User: The target is an alcohol dehydrogenase zinc-binding domain-containing protein from Salinisphaera.

Target sequence: MERIFISRVIHASPDAVWAVLRDFNGMPEWHPAIADSTIEDGRAADAVGCVRSFHLADGAHLREQLTELSDANRRMRYIILDSPMPVTGYDASIEVLPITEDGGSLVVWTAEFEVPATEAEAMVETVSDGVFRAGLAAIAARLE

Starting minibinder sequence: RRPPDDDIDDDTLAAVLSFLYPMEYYSYRREHGPGAKPPSKSERARFMKKLKARIRELQRRRRR

Folding the sequences together gives this model.
Amino acid sequence: MERIFISRVIHASPDAVWAVLRDFNGMPEWHPAIADSTIEDGRAADAVGCVRSFHLADGAHLREQLTELSDANRRMRYIILDSPMPVTGYDASIEVLPITEDGGSLVVWTAEFEVPATEAEAMVETVSDGVFRAGLAAIAARLE
Amino acid sequence: RRPPDDDIDDDTLAAVLSFLYPMEYYSYRREHGPGAKPPSKSERARFMKKLKARIRELQRRRRR
């Protein structure tokens, strides 16, 4: 079992940050690795159980299912249904916490998954850096 | 003077490329089987150059 935990202070209100993140179909608008996204079967992007079908900038295709969306807690959770990565049981969450001292936000993005041991260190590093850190940096650049 | 397509900083771009590069290999391996040979150094360099250009193009299209 591999685990990723990435957090970032973003100098914008929790509501402003959450408005970007809560759109499950919105990653192409902010994440530099993502080229396009659609929600399968015409479902709403905020319906728990909906599936985003999306391509990375290189053309790789993934499908992910929304498993939790809480506006009250500014938290979402999702799993991978289909990916070229040799991962199984991929389960991730994003949460926006208020920083009461200045009205800013702490964004926490986590994941758990299984991957062959020979690939684990490299997979954890590249997902952590290229998806989580890069994504939060892009949101910060958008909102700050 | 930067071109208008430089909204992504170099460290973020490098991180994204380091993720996307193996994703291309995993896609190829899934399509052609586990015995697929990795790309040569020159093939990897061409792929990285094209991918960098693609990311910058996507960033330009998002800015209007």
């Amino acid at each position: 079992m591999e685990r990723i935990f990435i957090s970032r202070v973003i100098h914008a209100s929790p509501d402003a940050v959450w408005a970007v993140l809560r759109d499950f179909n919105g990653m192409p608008e902010w994440h530099p690795a993502i080229a396009d996204s659609t929600i399968e079967d015409g479902r709403a992007a905020d319906a728990v159980g909906c599936v985003r079908s999306f391509h990375l900038a290189d053309g790789a295709h993934l499908r992910e299912q929304l498993t939790e969306l809480s506006d009250a807690n500014r938290r979402m959770r999702y799993i991978i249904l289909d990916s070229p990565m040799p991962v199984t049981g991929y389960d991730a969450s994003i949460e926006v916490l208020p920083i009461t001292e200045d009205g800013g936000s702490l964004v926490v993005w986590t994941a758990e998954f299984e991957v062959p041991a020979t690939e684990a260190e490299a997979m954890v590093e590249t997902v952590s850096d290229g998806v989580f850190r890069a994504g939060l940096a892009a949101i910060a650049a958008r909102l700050e | 003077r930067r071109p208008p397509d430089d909204d992504i900083d170099d460290d973020t771009l490098a991180a994204v490329l380091s993720f996307l590069y193996p994703m291309e290999y995993y896609s190829y391996r899934r399509e052609h089987g586990p015995g697929a040979k990795p790309p040569s150094k020159s093939e990897r360099a061409r792929f990285m150059k094209k991918l960098k250009a693609r990311i910058r193009e996507l960033q330009r299209r998002r800015r209007r």

All structures and binding effects discussed here are computed, not measured.

What does Phe19→Gln/Arg62→Ala do to the binder?

Expert: Predicted affinity decreases sharply. In the starting design, Phe19 on helix 1 lies against the target's Leu56, Thr126, Val127, Gly130 and Val131, while Arg62 on helix 2 hydrogen-bonds to the target backbone at Pro28, His31 and Ile34. The candidate cannot be placed reliably on the target. Polar glutamine probably suits that largely nonpolar patch poorly, and alanine cannot make arginine's hydrogen bonds, so either mutation could be responsible.

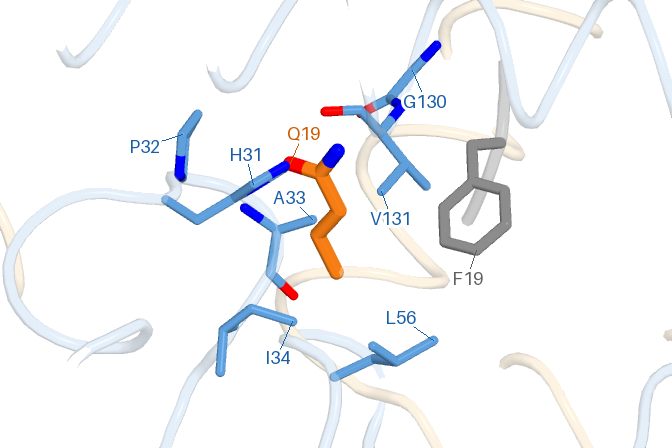
Phe19→Gln overlaid on the earlier pose, with the old side chain gray, the new one orange, and target residues including Leu56, Gly130 and Val131 blue. Here and below, any dashes link polar atoms that lie close in one sampled model; the description keeps to bonds found in a majority of the models.

User: What about Val16→Phe/Arg62→Leu?

Expert: This is a much poorer predicted binder than the start, with no dependable bound arrangement. Val16 on helix 1 normally rests on the target's Pro32 and Ala33, where phenylalanine may be too bulky. Leucine at binder position 62 also lacks a side-chain hydrogen-bond donor, and the two effects cannot be separated.

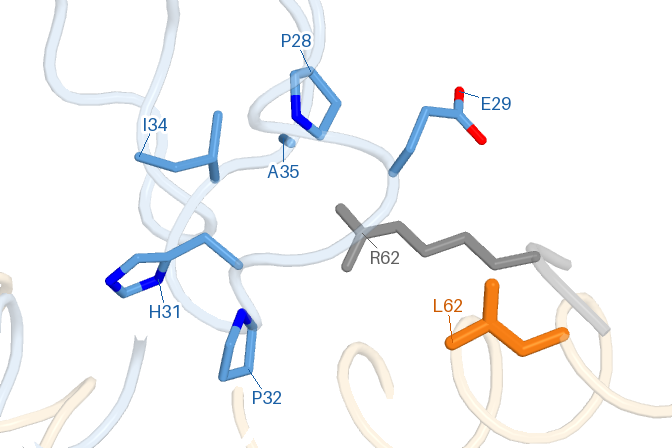
Arg62→Leu overlaid on the earlier pose, near target Pro28, His31 and Ile34.

User: How does Thr12→Ile/Arg54→Trp fare?

Expert: Predicted affinity is lower than for the start. On helix 1, Thr12 meets the target's Ala134, whereas isoleucine meets Ala137. On helix 2, tryptophan keeps Arg54's contact with target Ala57. Elsewhere, binder Ala15 and Leu58 lose their packing against target Asp129 and Ala35, and binder Glu24 loses a backbone hydrogen bond with target Asp58. The larger side chains may shift how the binder sits.

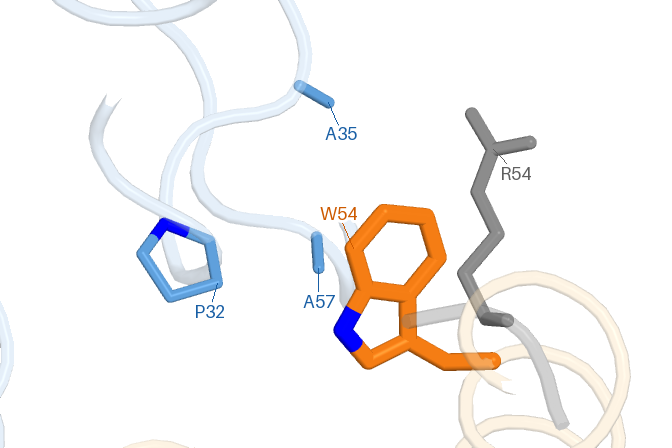
Arg54→Trp beside target Pro32, Ala35 and Ala57.

User: And Ala15→Arg on its own?

Expert: Predicted binding is greatly reduced. Ala15 on helix 1 sits against the target's Asp129, so arginine might seem to offer a salt bridge, yet no reliable complex emerges. The likely reason is that the helix passes too close to the target here to fit a long side chain.

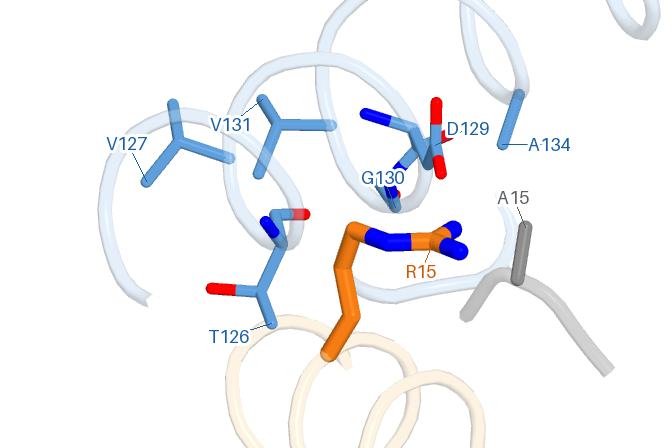
Ala15→Arg overlaid on the earlier pose, near target Asp129, Gly130 and Ala134.

User: What happens with Ile55→Val/Arg64→Gln?

Expert: Predicted affinity increases, making this the best design so far, and both mutations carry forward. Position 55 on helix 2 only grazes the target's Pro32 and Ala57 with either side chain, and position 64 at the binder's end has no lasting target contact before or after. The contacts do not explain the gain.

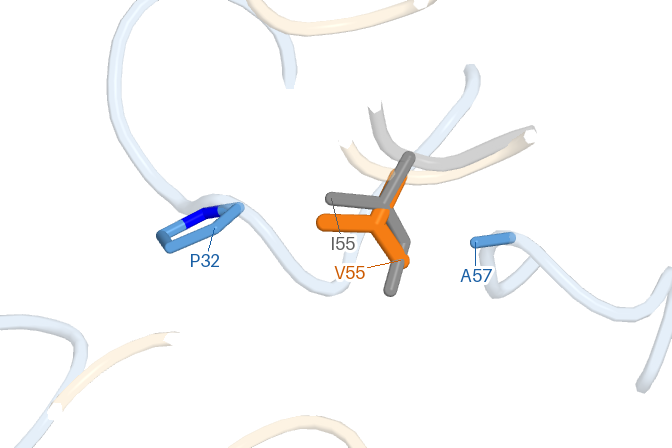
Ile55→Val beside target Pro32 and Ala57.

User: What does adding Ser27→Arg do?

Expert: Predicted affinity is far lower. Ser27 on helix 1 lightly brushes the target's Ala60 and Pro84, and with arginine there the binder has no trustworthy placement. Added bulk or positive charge one turn from the binder's own Arg30 could be unfavorable, but there are no new contacts to confirm that.

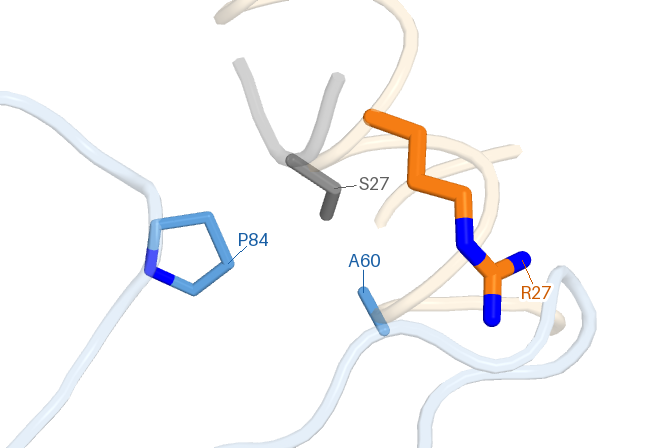
Ser27→Arg overlaid on the earlier pose, near target Ala60 and Pro84.

User: How about Arg30→Ile/Gln59→Asp?

Expert: Predicted binding is strongly reduced, and the bound position becomes uncertain. Arg30 on helix 1 forms a salt bridge with the target's Asp82 and a hydrogen bond to its Ser83 backbone, neither of which isoleucine's side chain can supply. Gln59 on helix 2 has no stable target contact, so losing arginine is the likelier cause, though the added negative charge could contribute.

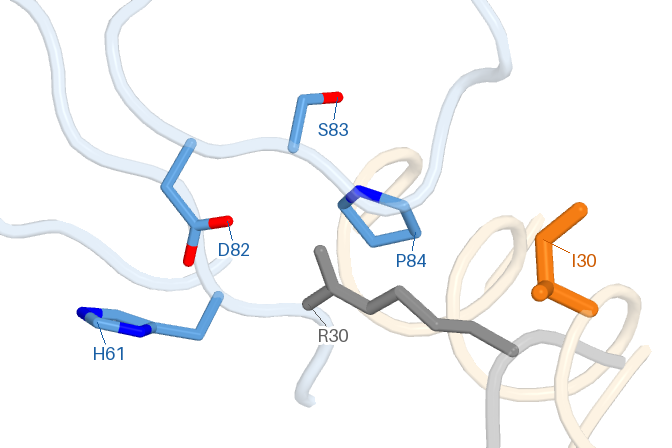
Arg30→Ile overlaid on the earlier pose, near target Asp82, Ser83 and Pro84.

User: What comes of Ile8→Leu/Ser18→Ala?

Expert: The candidate is a poorer predicted binder than the best design so far. Binder loop residue 8 touches the target's Pro32 either way, and residue 18 on helix 1 still just skims target Thr126. These contacts offer no clear reason for the decline.

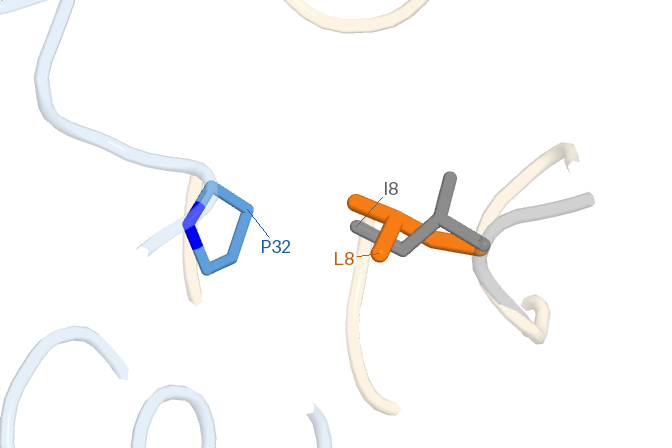
Ile8→Leu beside target Pro32.

User: And Ser18→Glu/Phe19→Tyr?

Expert: Predicted affinity decreases greatly. Glutamate loses Ser18's faint contact with target Thr126. Tyrosine gives up Phe19's broad packing and only grazes target Gly130, and the backbone hydrogen bond between binder Glu24 and target Asp58 disappears. Together with the glutamine candidate, this suggests that the site disfavors polar groups at binder position 19, although neither mutation is tested alone.

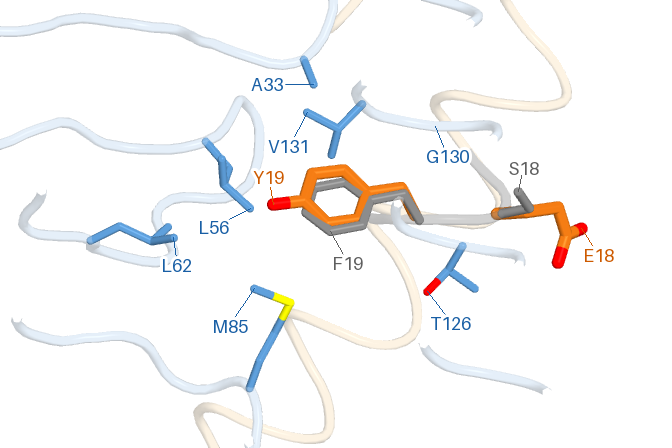
Ser18→Glu/Phe19→Tyr with target residues including Leu56, Thr126, Gly130 and Val131.

User: What does Glu24→Ala do?

Expert: Predicted binding is improved, so Ala24 joins Val55 and Gln64 in the best design so far. Glu24 on helix 1 makes a backbone hydrogen bond with the target's Asp58, but also brings two negative charges together. Alanine hardly touches that aspartate, and relief of the repulsion plausibly outweighs the lost bond. Binder Met23 also gains contact with target Leu62, and binder Arg54 hydrogen-bonds to the target's Ala57 backbone, while binder Arg29 loses its salt bridge to target Glu119.

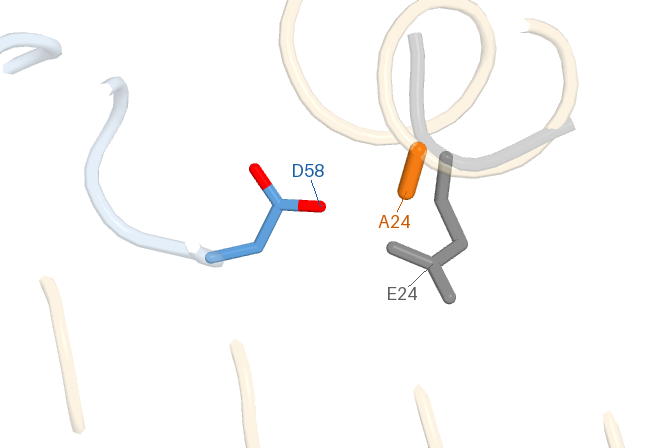
Glu24→Ala beside target Asp58.

User: From there, what about Ala24→Thr/Ser27→Ala?

Expert: Predicted affinity is lower. Threonine makes backbone and side-chain hydrogen bonds with the target's Asp58, and alanine keeps Ser27's packing against target Pro84. However, binder Arg54 loses its bond to the target's Ala57 backbone. New hydrogen bonds need not bring a net gain, partly because they replace bonds to water.

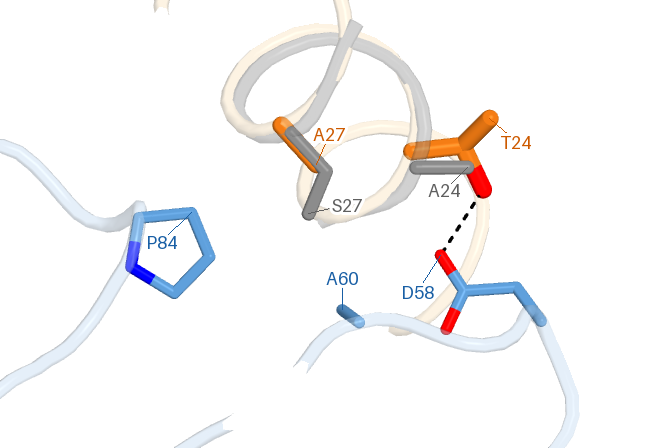
Ala24→Thr/Ser27→Ala near target Asp58, Ala60 and Pro84.

User: How does Val16→Ile/Leu20→Val compare?

Expert: It is a far poorer predicted binder. Isoleucine keeps Val16's contact with target Pro32 but not Ala33. One turn along helix 1, valine keeps Leu20's contact with target Ala33 but exchanges nonpolar Leu56 for charged Asp58. Binder Ile8, Thr12 and Ala15 all lose packing, while binder Phe19, Pro22 and Arg29 gain contacts. Even these conservative swaps appear to reseat the helix.

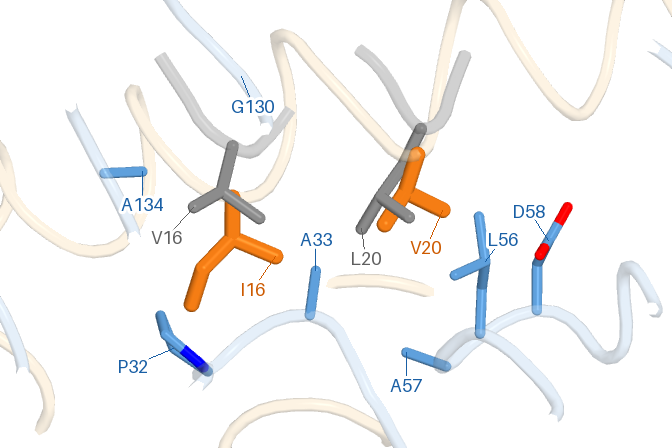
Val16→Ile/Leu20→Val with target residues including Pro32, Ala33, Leu56 and Asp58.

User: What is the result of Met23→Tyr/Ser27→Met?

Expert: Predicted binding is much reduced. Met23 on helix 1 fits among the target's Leu56, Leu62, Pro84 and Met85, and tyrosine loses Leu62. Binder residue 27 moves from target Pro84 to Ala60. Binder Ala24 gains a backbone hydrogen bond with target Asp58, but binder Leu20 loses target Ala33, and binder Tyr26 loses its packing against target Met85 and Glu119. A rigid ring may fit this hollow less well than flexible methionine, though bulk at position 27 could also matter.

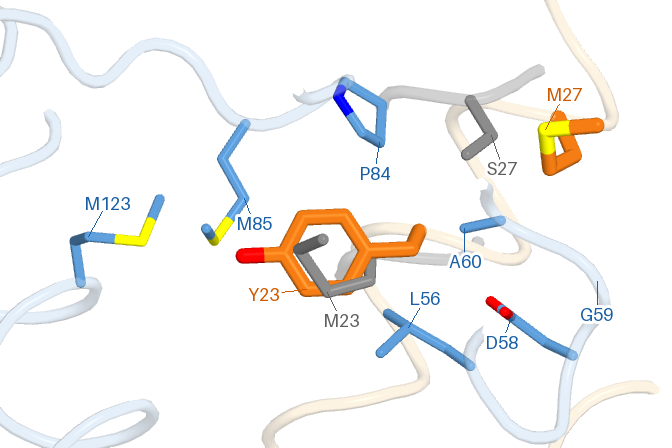
Met23→Tyr/Ser27→Met with target residues including Leu56, Ala60, Pro84 and Met85.

User: And the combination Ser27→Arg/Arg30→Glu?

Expert: Predicted affinity decreases. Arg27 trades serine's contact with target Pro84 for packing against Ala60, plus a salt bridge to target Asp58 and a hydrogen bond to its backbone. Glu30 loses arginine's links to target Asp82 and Ser83, and binder Leu20 loses target Ala33. Arginine can therefore fit at position 27 in this setting, but its new bonds apparently do not repay the losses.

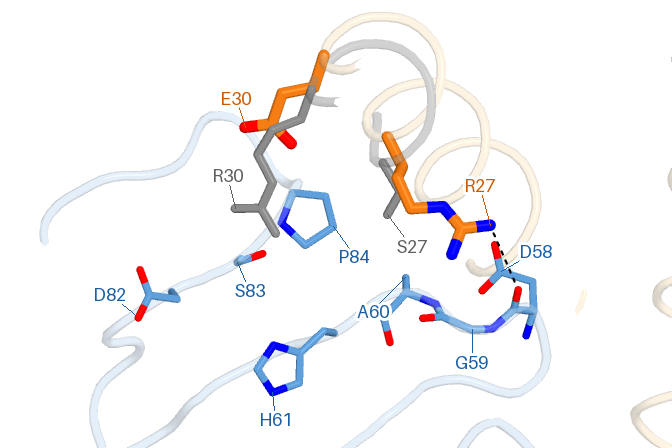
Ser27→Arg/Arg30→Glu with target residues including Asp58, Ala60, Asp82 and Ser83.

User: What happens with Pro22→Met/Leu51→Met?

Expert: Predicted affinity is higher, and both mutations enter the best design so far. Pro22 on helix 1 scarcely reaches the target's Thr126, whereas methionine lies against its Met85, Met123 and Thr126. On helix 2, Met51 keeps leucine's contact with target Asp58. Binder Phe19 and Leu20 gain target Ala33 and Ala57 respectively, and binder Arg29 regains its salt bridge with target Glu119. Filling a largely nonpolar space and removing a helix-straining proline could both help, but Met22 is not tested separately from Met51.

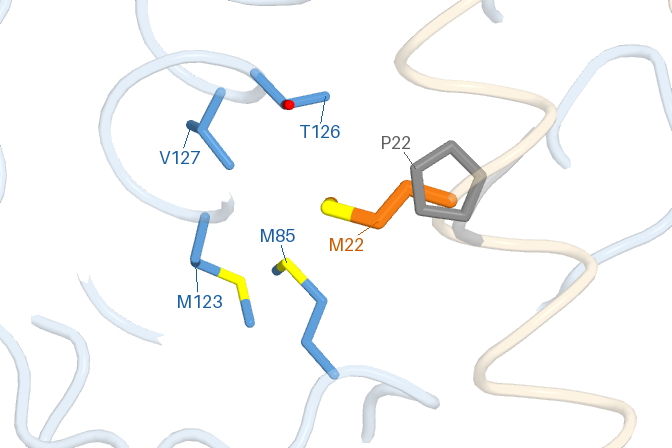
Pro22→Met beside target Met85, Met123, Thr126 and Val127.

User: What about Asp6→Gly/His32→Phe?

Expert: Predicted binding is essentially unchanged, and neither mutation is kept. Asp6 in the binder's opening loop grazes target Ala141, and glycine grazes both Ala141 and Arg142. Binder position 32 on helix 1 has no persistent target contact with either residue, consistent with both sites being peripheral.

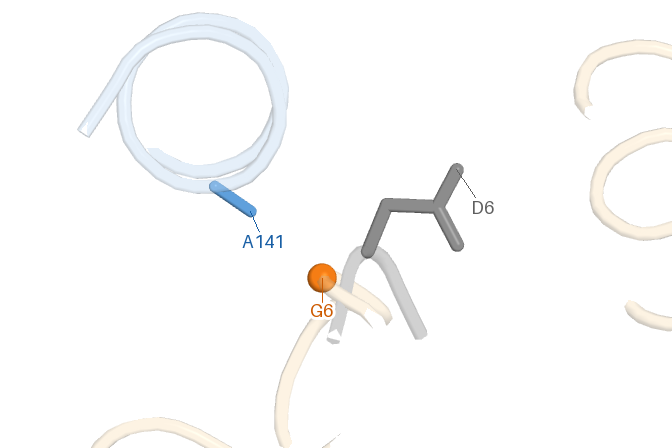
Asp6→Gly near target Ala141.

User: Which design is best overall, and what does this target want from a binder?

Expert: The best carries Pro22→Met/Glu24→Ala/Leu51→Met/Ile55→Val/Arg64→Gln. It is a far better predicted binder than the start, with a confidently modelled interface.

Final sequence: RRPPDDDIDDDTLAAVLSFLYMMAYYSYRREHGPGAKPPSKSERARFMKKMKARVRELQRRRRQ

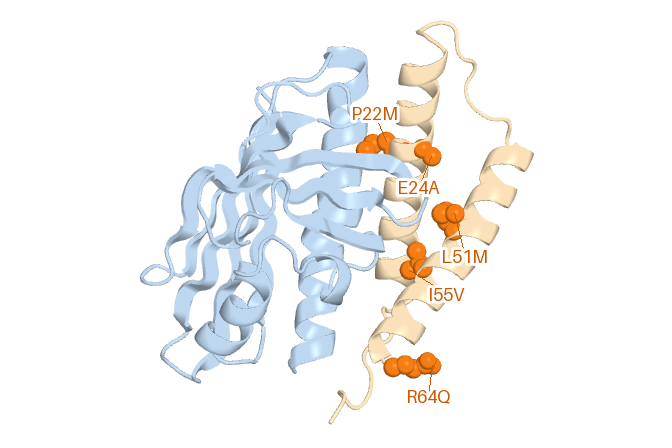
The whole final complex, with the target pale blue, the binder pale orange and side chains that differ from the start as orange spheres.

The predictions favor a nonpolar face on binder helix 1. Phe19 covers the target's Ala33, Leu56, Gly130 and Val131, while flexible Met22 and Met23 and aromatic Tyr26 surround the target's Met85. The face extends through small Ala15 and aliphatic Val16 and Leu20, where exact shape seems to matter.

Around this core, they favor keeping the binder's arginines: Arg30 for target Asp82, Arg29 for target Glu119, and Arg54 and Arg62 for the target backbone. Small, uncharged Ala24 and Ser27 suit the binder's edge near target Asp58 and Pro84.

The clearest things to avoid in the binder are arginine at position 15 and a negative charge beside target Asp58. Paired mutations also argue, less directly, against polar groups at binder position 19, tyrosine at 23, and replacing Arg30 or Arg62. Every candidate with a long side chain at binder position 27 has lower predicted affinity.